# Side-chain substitutions in a minibinder against riboflavin kinase

The site on this Rikenellaceae riboflavin kinase posed a mixed chemical problem: a binder had to cover nonpolar side chains on a helix while accommodating charged groups and exposed backbone in nearby loops and strands. All structures and binding effects here were model predictions, and experiments might show otherwise.

Target sequence: MIIIKGAVIKGQQLGRRMGFPTANIDAHDKRVDNGVYRSMVRIGTECYRAMTNVGLRPSVDGRTRLLEAHIFDFDRDIYGETIQVELLDKIRDEQKFSSIEELQRQLQRDAELCRQ

Starting minibinder, 93 residues: DESKNLEVSVKVVEKTDKNGKKVKLLEFNITDKKTGDTGTFYARLDGFSFEEKVDDLQAIFYQIFQLPKATPAYTKKLSDLENEALALIKAAQ

The predicted pose of the binder on its target:
């Protein structure tokens, strides 16, 4: 188990209403391997199951290393709040996919594992 | 047809990065007209190999599909968007 603490970065509006509520933390200085993790997110006294991706994200400035916590059963904006992400186990390395359909199926399997 | 609620586009743009350098980028815009949700994503064309551009493309679609609520109709539109983005990447070589 690895515990990562950080302030939530301002995110996109996409995903909150399409079912992609995320809390993003800059991971440039975090000692954690890239991958998809079964995780818990602690926000004050609250704790939520999550699926967390650690990896590189393209941007205007090149690439940014991010921790993206996809918090289950959660729908409020926590921009600027400090949260604690407990990475319980790595469920897989990042993968390349041959199609959008393959990517979607894999993300569904990941979410099922992470909700347990 | 639920796909009419999802508007997607990709185009080549030029922007200034944090260091003041002008860079060519793919700009993705995604709007769900039913909910008003929107997302804008950027990937560099300048200074990246073909393989790096394809990896960045996959990273963008990974962010779009992070949770399993996308419908099959949305999946088709996003697949077409991916093919358009690949064509733009190839044209920039």
């Amino acid at each position: 188990m690895i515990i990562i603490k950080g302030a939530v970065i301002k995110g996109q509006q996409l995903g909150r209403r399409m079912g992609f509520p995320t809390a993003n933390i800059d991971a440039h200085d975090k000692r954690v391997d890239n991958g998809v993790y079964r995780s818990m997110v602690r926000i004050g006294t609250e704790c939520y199951r999550a699926m967390t991706n650690v990896g590189l994200r393209p941007s205007v400035d090149g690439r940014t290393r991010l921790l993206e916590a996809h918090i289950f059963d959660f729908d409020r904006d926590i921009y600027g709040e400090t949260i604690q992400v407990e990475l319980l186990d790595k469920i897989r390395d990042e993968q390349k996919f041959s199609s959008i359909e393959e990517l979607q199926r894999q993300l569904q399997r990941d979410a099922e594992l992470c909700r347990q | 047809d639920e796909s009419k609620n999802l508007e997607v586009s990709v185009k080549v743009v030029e922007k200034t990065d944090k260091n003041g350098k002008k860079v060519k980028l793919l700009e993705f815009n995604i709007t769900d007209k039913k909910t008003g949700d929107t997302g804008t994503f950027y990937a560099r064309l300048d200074g990246f190999s073909f393989e790096e551009k394809v990896d960045d493309l996959q990273a963008i679609f990974y962010q779009i599909f992070q949770l399993p609520k996308a419908t099959p109709a949305y999946t088709k539109k996003l697949s077409d968007l991916e093919n358009e983005a690949l064509a733009l990447i190839k044209a920039a070589q």

Each candidate was made from, and compared with, the best design so far, called the template. Substitutions always refer to the binder.

## 1. Asp32Val/Thr38Glu

What Asp32Val/Thr38Glu produced was far weaker predicted binding. In the template, binder Asp32 lay against target Met18, and binder Thr38 shared a backbone hydrogen bond with target Leu14. The candidate could not be placed reliably on the target, and neither substitution could be blamed alone.

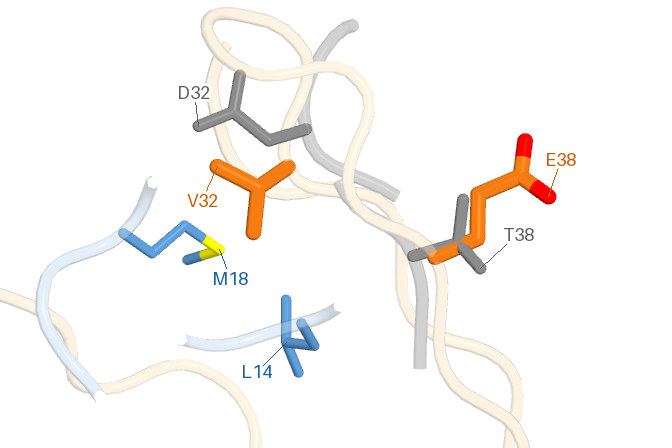
Asp32Val/Thr38Glu overlaid on the template's pose, with old side chains gray, new ones orange and target Leu14 and Met18 blue. These views use one predicted model apiece and draw its polar contacts as dashes; the text follows the consensus of the predictions, so the two can differ.

## 2. Asp17Asn

Asp17Asn was predicted to give a much worse binder. Binder Asp17, in the first strand, had only grazed target Val60 and Asp61. Those marginal contacts did not explain why removing its charge left no dependable bound model.

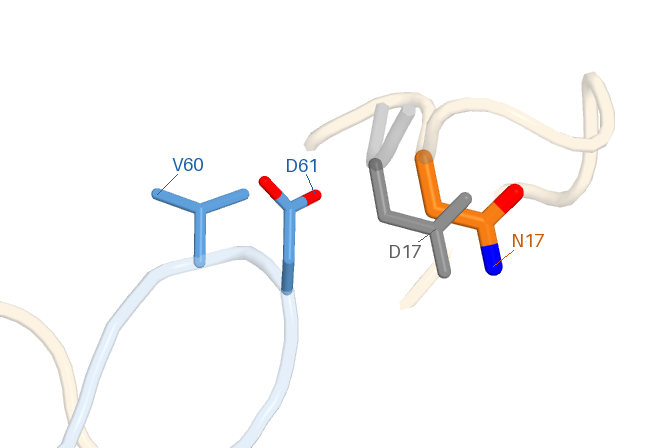
Asp17Asn overlaid on the template's pose, near target Val60 and Asp61.

## 3. Asp37Asn

With Asp37Asn, the complex was expected to form far less readily. Binder Asp37, in the third strand, had touched target Leu14 and Met18 and hydrogen-bonded to the backbone of target Arg17. The similarly sized amide yielded no convincing complex, suggesting that the carboxylate mattered in this template.

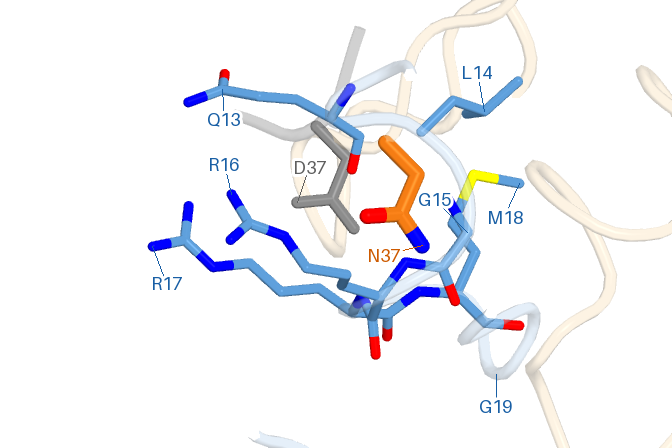
Asp37Asn overlaid on the template's pose, beside target Leu14, Arg17 and Met18.

## 4. Val23Trp/Thr75Asn

Val23Trp/Thr75Asn was expected to weaken the complex greatly. Binder Val23, in the second strand, had brushed target Val60, while binder Thr75, in the second helix, contacted target Glu101 and hydrogen-bonded to target Gln104. No reliable bound structure emerged, and the effects of added bulk and altered hydrogen bonding could not be separated.

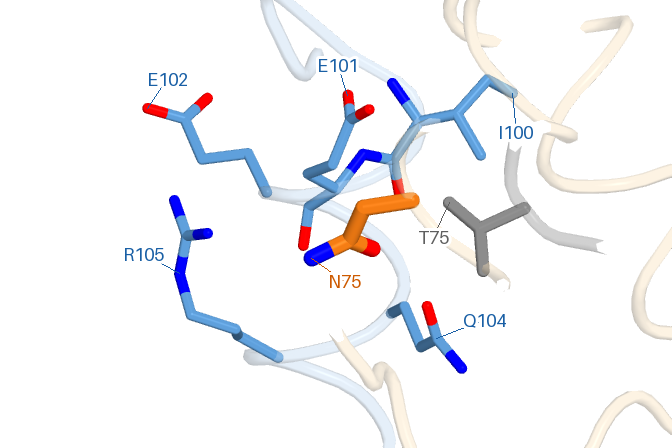
Thr75Asn overlaid on the template's pose, near target Ile100, Glu101 and Gln104.

## 5. Phe65Thr

Phe65Thr favored complex formation in the model, and this candidate became the template. Binder Phe65, in the first helix, had rested on target Ile100, Leu103, Gln104 and Leu107. Threonine kept all but Ile100, which binder Leu78 now reached, while binder Asp37 and Thr38 lost contacts with target Leu14. The smaller side chain plausibly let the binder's helices settle better against the target helix.

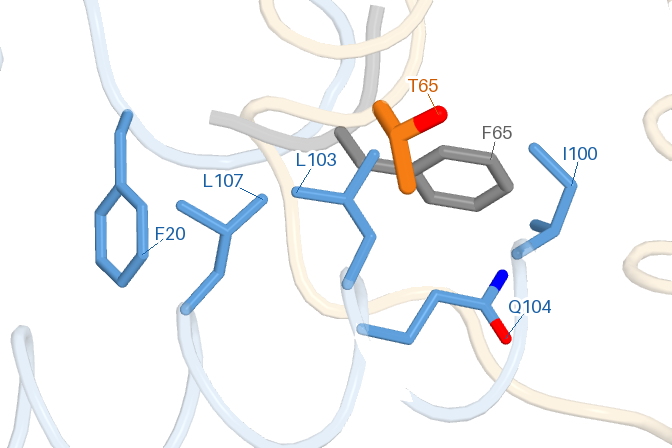
Phe65Thr beside target Ile100, Leu103, Gln104 and Leu107.

## 6. Asp37Gln/Ser79Ile

Asp37Gln/Ser79Ile produced weaker predicted binding. Binder residue 37 exchanged a salt bridge with target Arg17 for packing and a hydrogen bond to the backbone of target Gly19. In the binder's second helix, Ile79 met target Ile100, which serine had only skimmed. Binder Phe48 and Glu52 also lost their packing around target Arg63. The losses perhaps outweighed the added nonpolar contact, although neither substitution was tested alone.

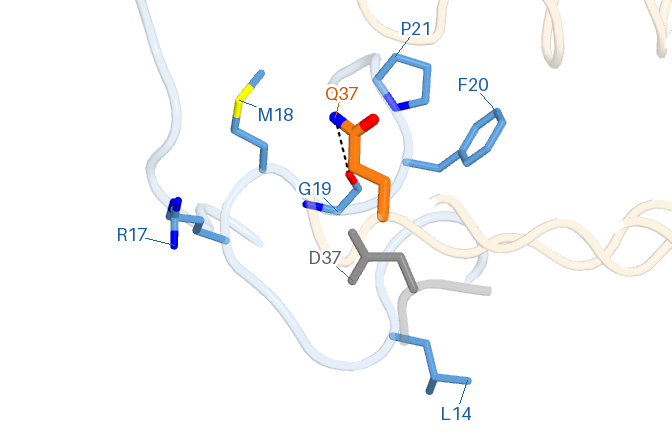
Asp37Gln beside target Arg17, Met18 and Gly19.

## 7. Phe41Glu/Thr75Gln

Phe41Glu/Thr75Gln was modelled as a far worse binder. In the third strand, binder residue 41 left target Gln12, touched target Leu14 and formed a salt bridge with target Arg57. Binder Gln75 kept the hydrogen bond to target Gln104 but lost target Ile100. The new ion pair may not have repaid the cost of desolvating a carboxylate, though either substitution could have been responsible.

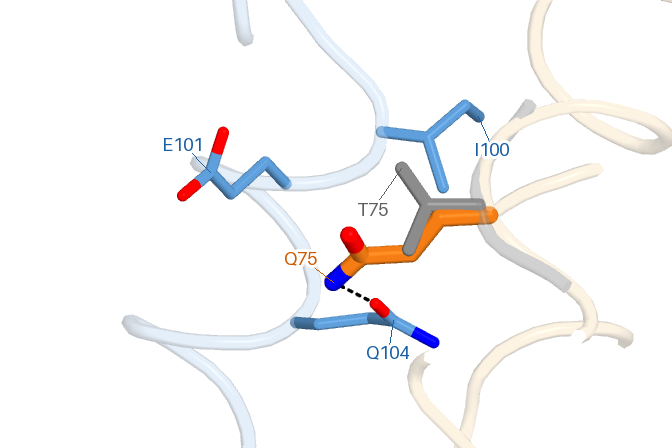
Thr75Gln beside target Ile100, Glu101 and Gln104.

## 8. Gly39His

With Gly39His, the complex was predicted to form about as readily as before. Binder Gly39, in the third strand, had grazed target Gln12, and histidine made similarly faint contact with target Gln13 and Leu14. A salt bridge between binder Glu52 and target Arg63 disappeared without evident cost.

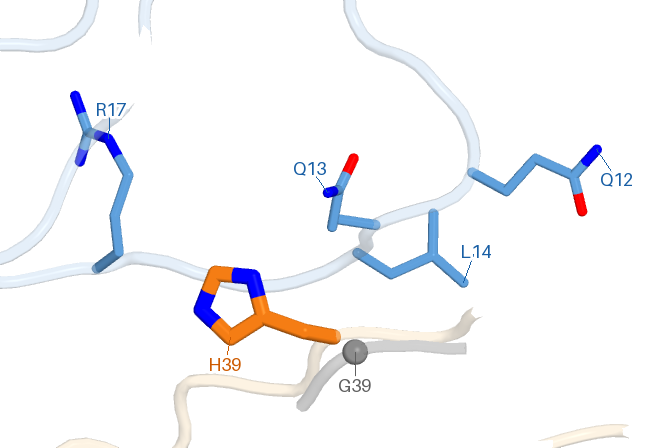
Gly39His near target Gln12, Gln13 and Leu14.

## 9. Ala43Asp/Phe61Met

Ala43Asp/Phe61Met was expected to leave the strength of the complex essentially unchanged. Binder residue 43, in the third strand, still lay against target Pro58, and binder residue 61, in the first helix, still met target Ile100. Flexible, nonpolar methionine apparently covered that surface much as the ring had. Neither substitution was kept from this candidate.

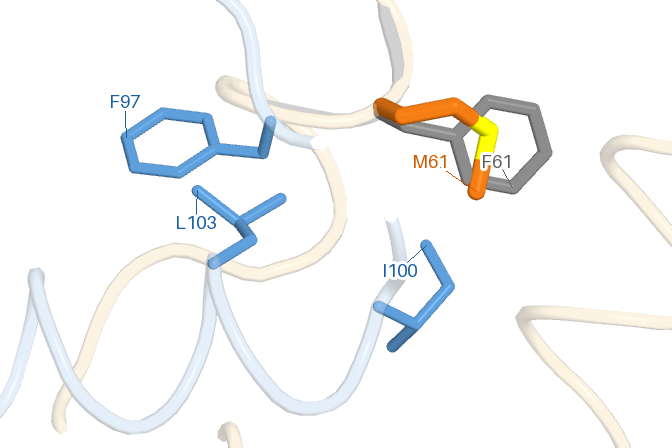
Phe61Met beside target Phe97, Ile100 and Leu103.

## 10. Pro68Asp

Pro68Asp strongly disfavored complex formation in the model, leaving no credible bound arrangement. Binder Pro68, at the end of the first helix, had rested against target Phe20. A carboxylate probably suited this aromatic neighborhood poorly.

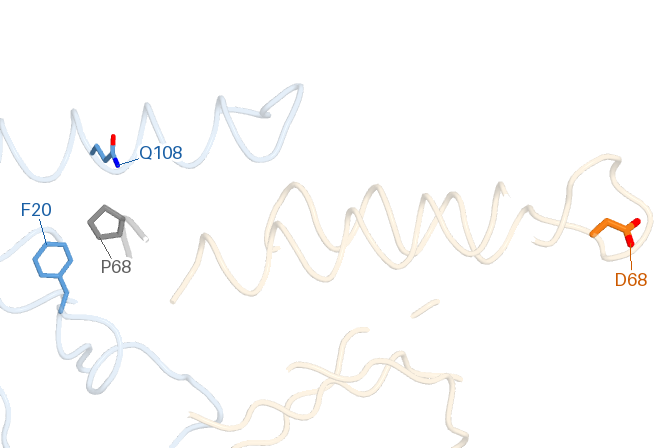
Pro68Asp overlaid on the template's pose, near target Phe20 and Gln108.

## 11. Phe61Met/Pro68Leu

What Phe61Met/Pro68Leu produced was tighter predicted binding, and both substitutions entered the template. Binder Met61 retained the contact with target Ile100, whereas binder Leu68 gave up target Phe20 and found no stable partner. Elsewhere, binder Tyr62 gained a hydrogen bond to target Arg92 and packing against target Phe97, and binder Tyr42 gained a backbone hydrogen bond with target Gln12. Replacing proline with an uncharged, helix-compatible residue may have let the helix reseat, but Pro68Leu was never tested alone.

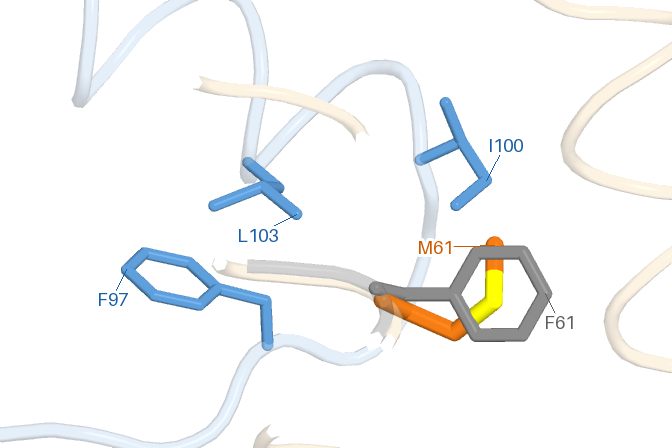
Phe61Met with target Phe97, Ile100 and Leu103.

## 12. Asp37Ser/Leu67Lys

Asp37Ser/Leu67Lys was predicted to be roughly neutral. Binder Asp37 by now only brushed target Met18, which may explain why its charge had become dispensable; serine contacted target Phe20. In the first helix, binder residue 67 traded packing against target Pro21 for a hydrogen bond to target Thr22.

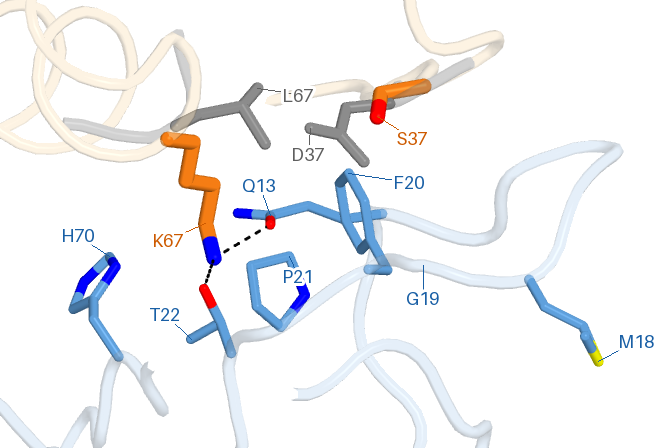
Asp37Ser/Leu67Lys near target Met18, Phe20, Pro21 and Thr22.

## 13. Lys18Gln/Gly36Ser

After Lys18Gln/Gly36Ser, the complex was expected to form about as readily as the template's. Binder loop residue 18 kept its packing and backbone hydrogen bond with target Asp61, neither of which required a positive charge. Binder Ser36 just reached target Arg17 and Met18, where glycine had made no lasting contact.

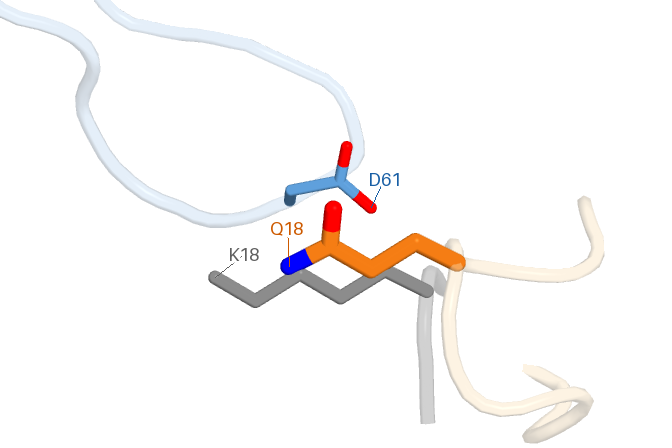
Lys18Gln beside target Asp61.

## 14. Lys18Glu/Thr38Lys

Lys18Glu/Thr38Lys was expected to leave binding much the same. Binder Glu18 lost lysine's contacts with target Asp61 and placed a like charge nearby, while binder residue 38 shifted its glancing contact from target Gln13 to Arg16 and Gly19. The contacts did not explain why the apparent repulsion was tolerated.

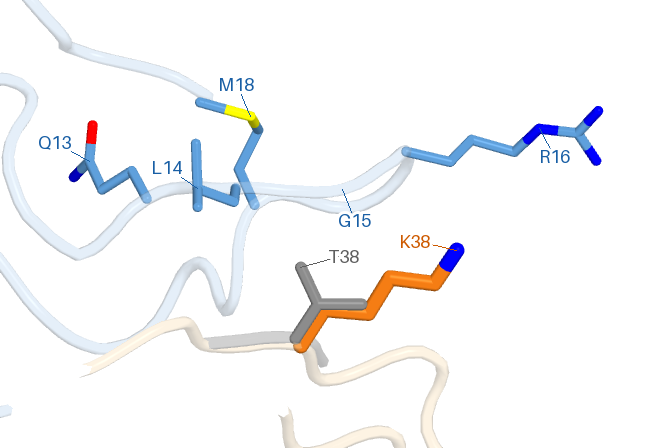
Thr38Lys near target Gln13, Leu14 and Arg16.

## 15. Thr35Ser

Thr35Ser left predicted complex formation largely unaffected. Binder Thr35, in a loop, had no persistent partner in this template, and serine scarcely reached target Met18. The deleted methyl group presumably contributed little.

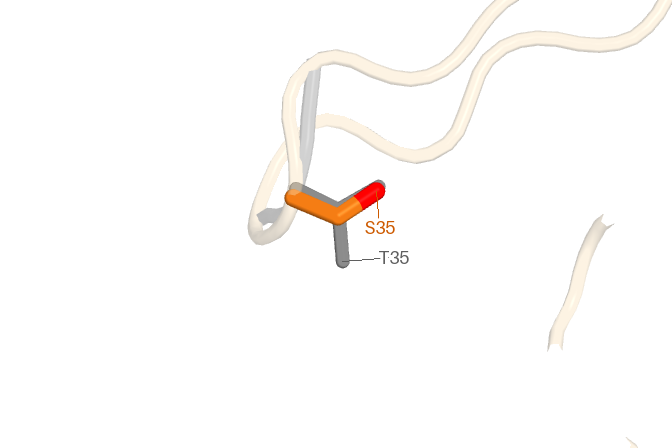
Thr35Ser, with no target residue close enough to be drawn.

## 16. Gln66Thr

Gln66Thr produced essentially unaltered predicted binding. Binder Gln66, in the first helix, had contacted target Met51, His70 and Leu107 and hydrogen-bonded to target Asn53 and His70. The shorter threonine kept only packing against His70, so the contacts did not account for the neutral outcome.

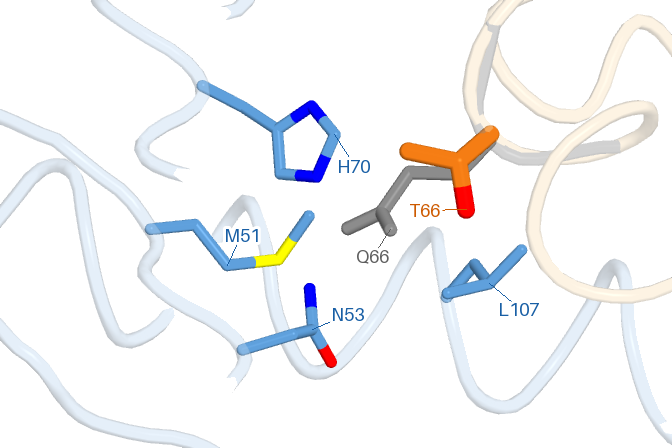
Gln66Thr beside target Met51, Asn53, His70 and Leu107.

## The best design and what the target favored

The best design was candidate 11, carrying Phe61Met/Phe65Thr/Pro68Leu. It was predicted to bind far better than the starting design, with a confidently modelled interface.

Final sequence: DESKNLEVSVKVVEKTDKNGKKVKLLEFNITDKKTGDTGTFYARLDGFSFEEKVDDLQAIMYQITQLLKATPAYTKKLSDLENEALALIKAAQ

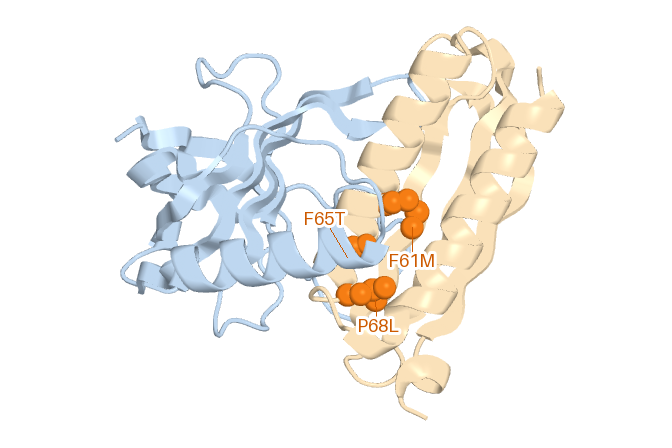
The final complex, with the target pale blue, the binder pale orange and the Phe61Met/Phe65Thr/Pro68Leu side chains as orange spheres.

The predictions favored nonpolar cover of target Ile100 by binder Met61 and Leu78, and compact threonine over phenylalanine at binder position 65, facing target Leu103, Gln104 and Leu107. Binder Thr75 supplied a hydrogen bond to target Gln104, while binder Tyr62 combined aromatic packing with hydrogen bonds to target Asn53 and Arg92. Leucine at binder position 68 was favored together with Met61, despite lacking a stable contact.

In the favored interface, binder Ala43, Ala59 and Ile60 also surrounded target Pro58, and the backbone of binder Tyr42 paired with target Ser59. Acidic binder residues Asp55 and Asp56 matched target Lys96 and Arg63, respectively. Most of these positions were never varied, so their roles rested on the modelled structure alone.

The predictions argued against aspartate at binder position 68, asparagine at 17, and removing the charge at 37 while it engaged target Arg17. Both pairs that replaced binder Thr75 with an amide were strongly disfavored, as was Asp32Val/Thr38Glu. Binder positions 18, 35, 36, 39 and 66 tolerated the substitutions tried, and a gained or lost contact was, by itself, a poor guide to predicted binding.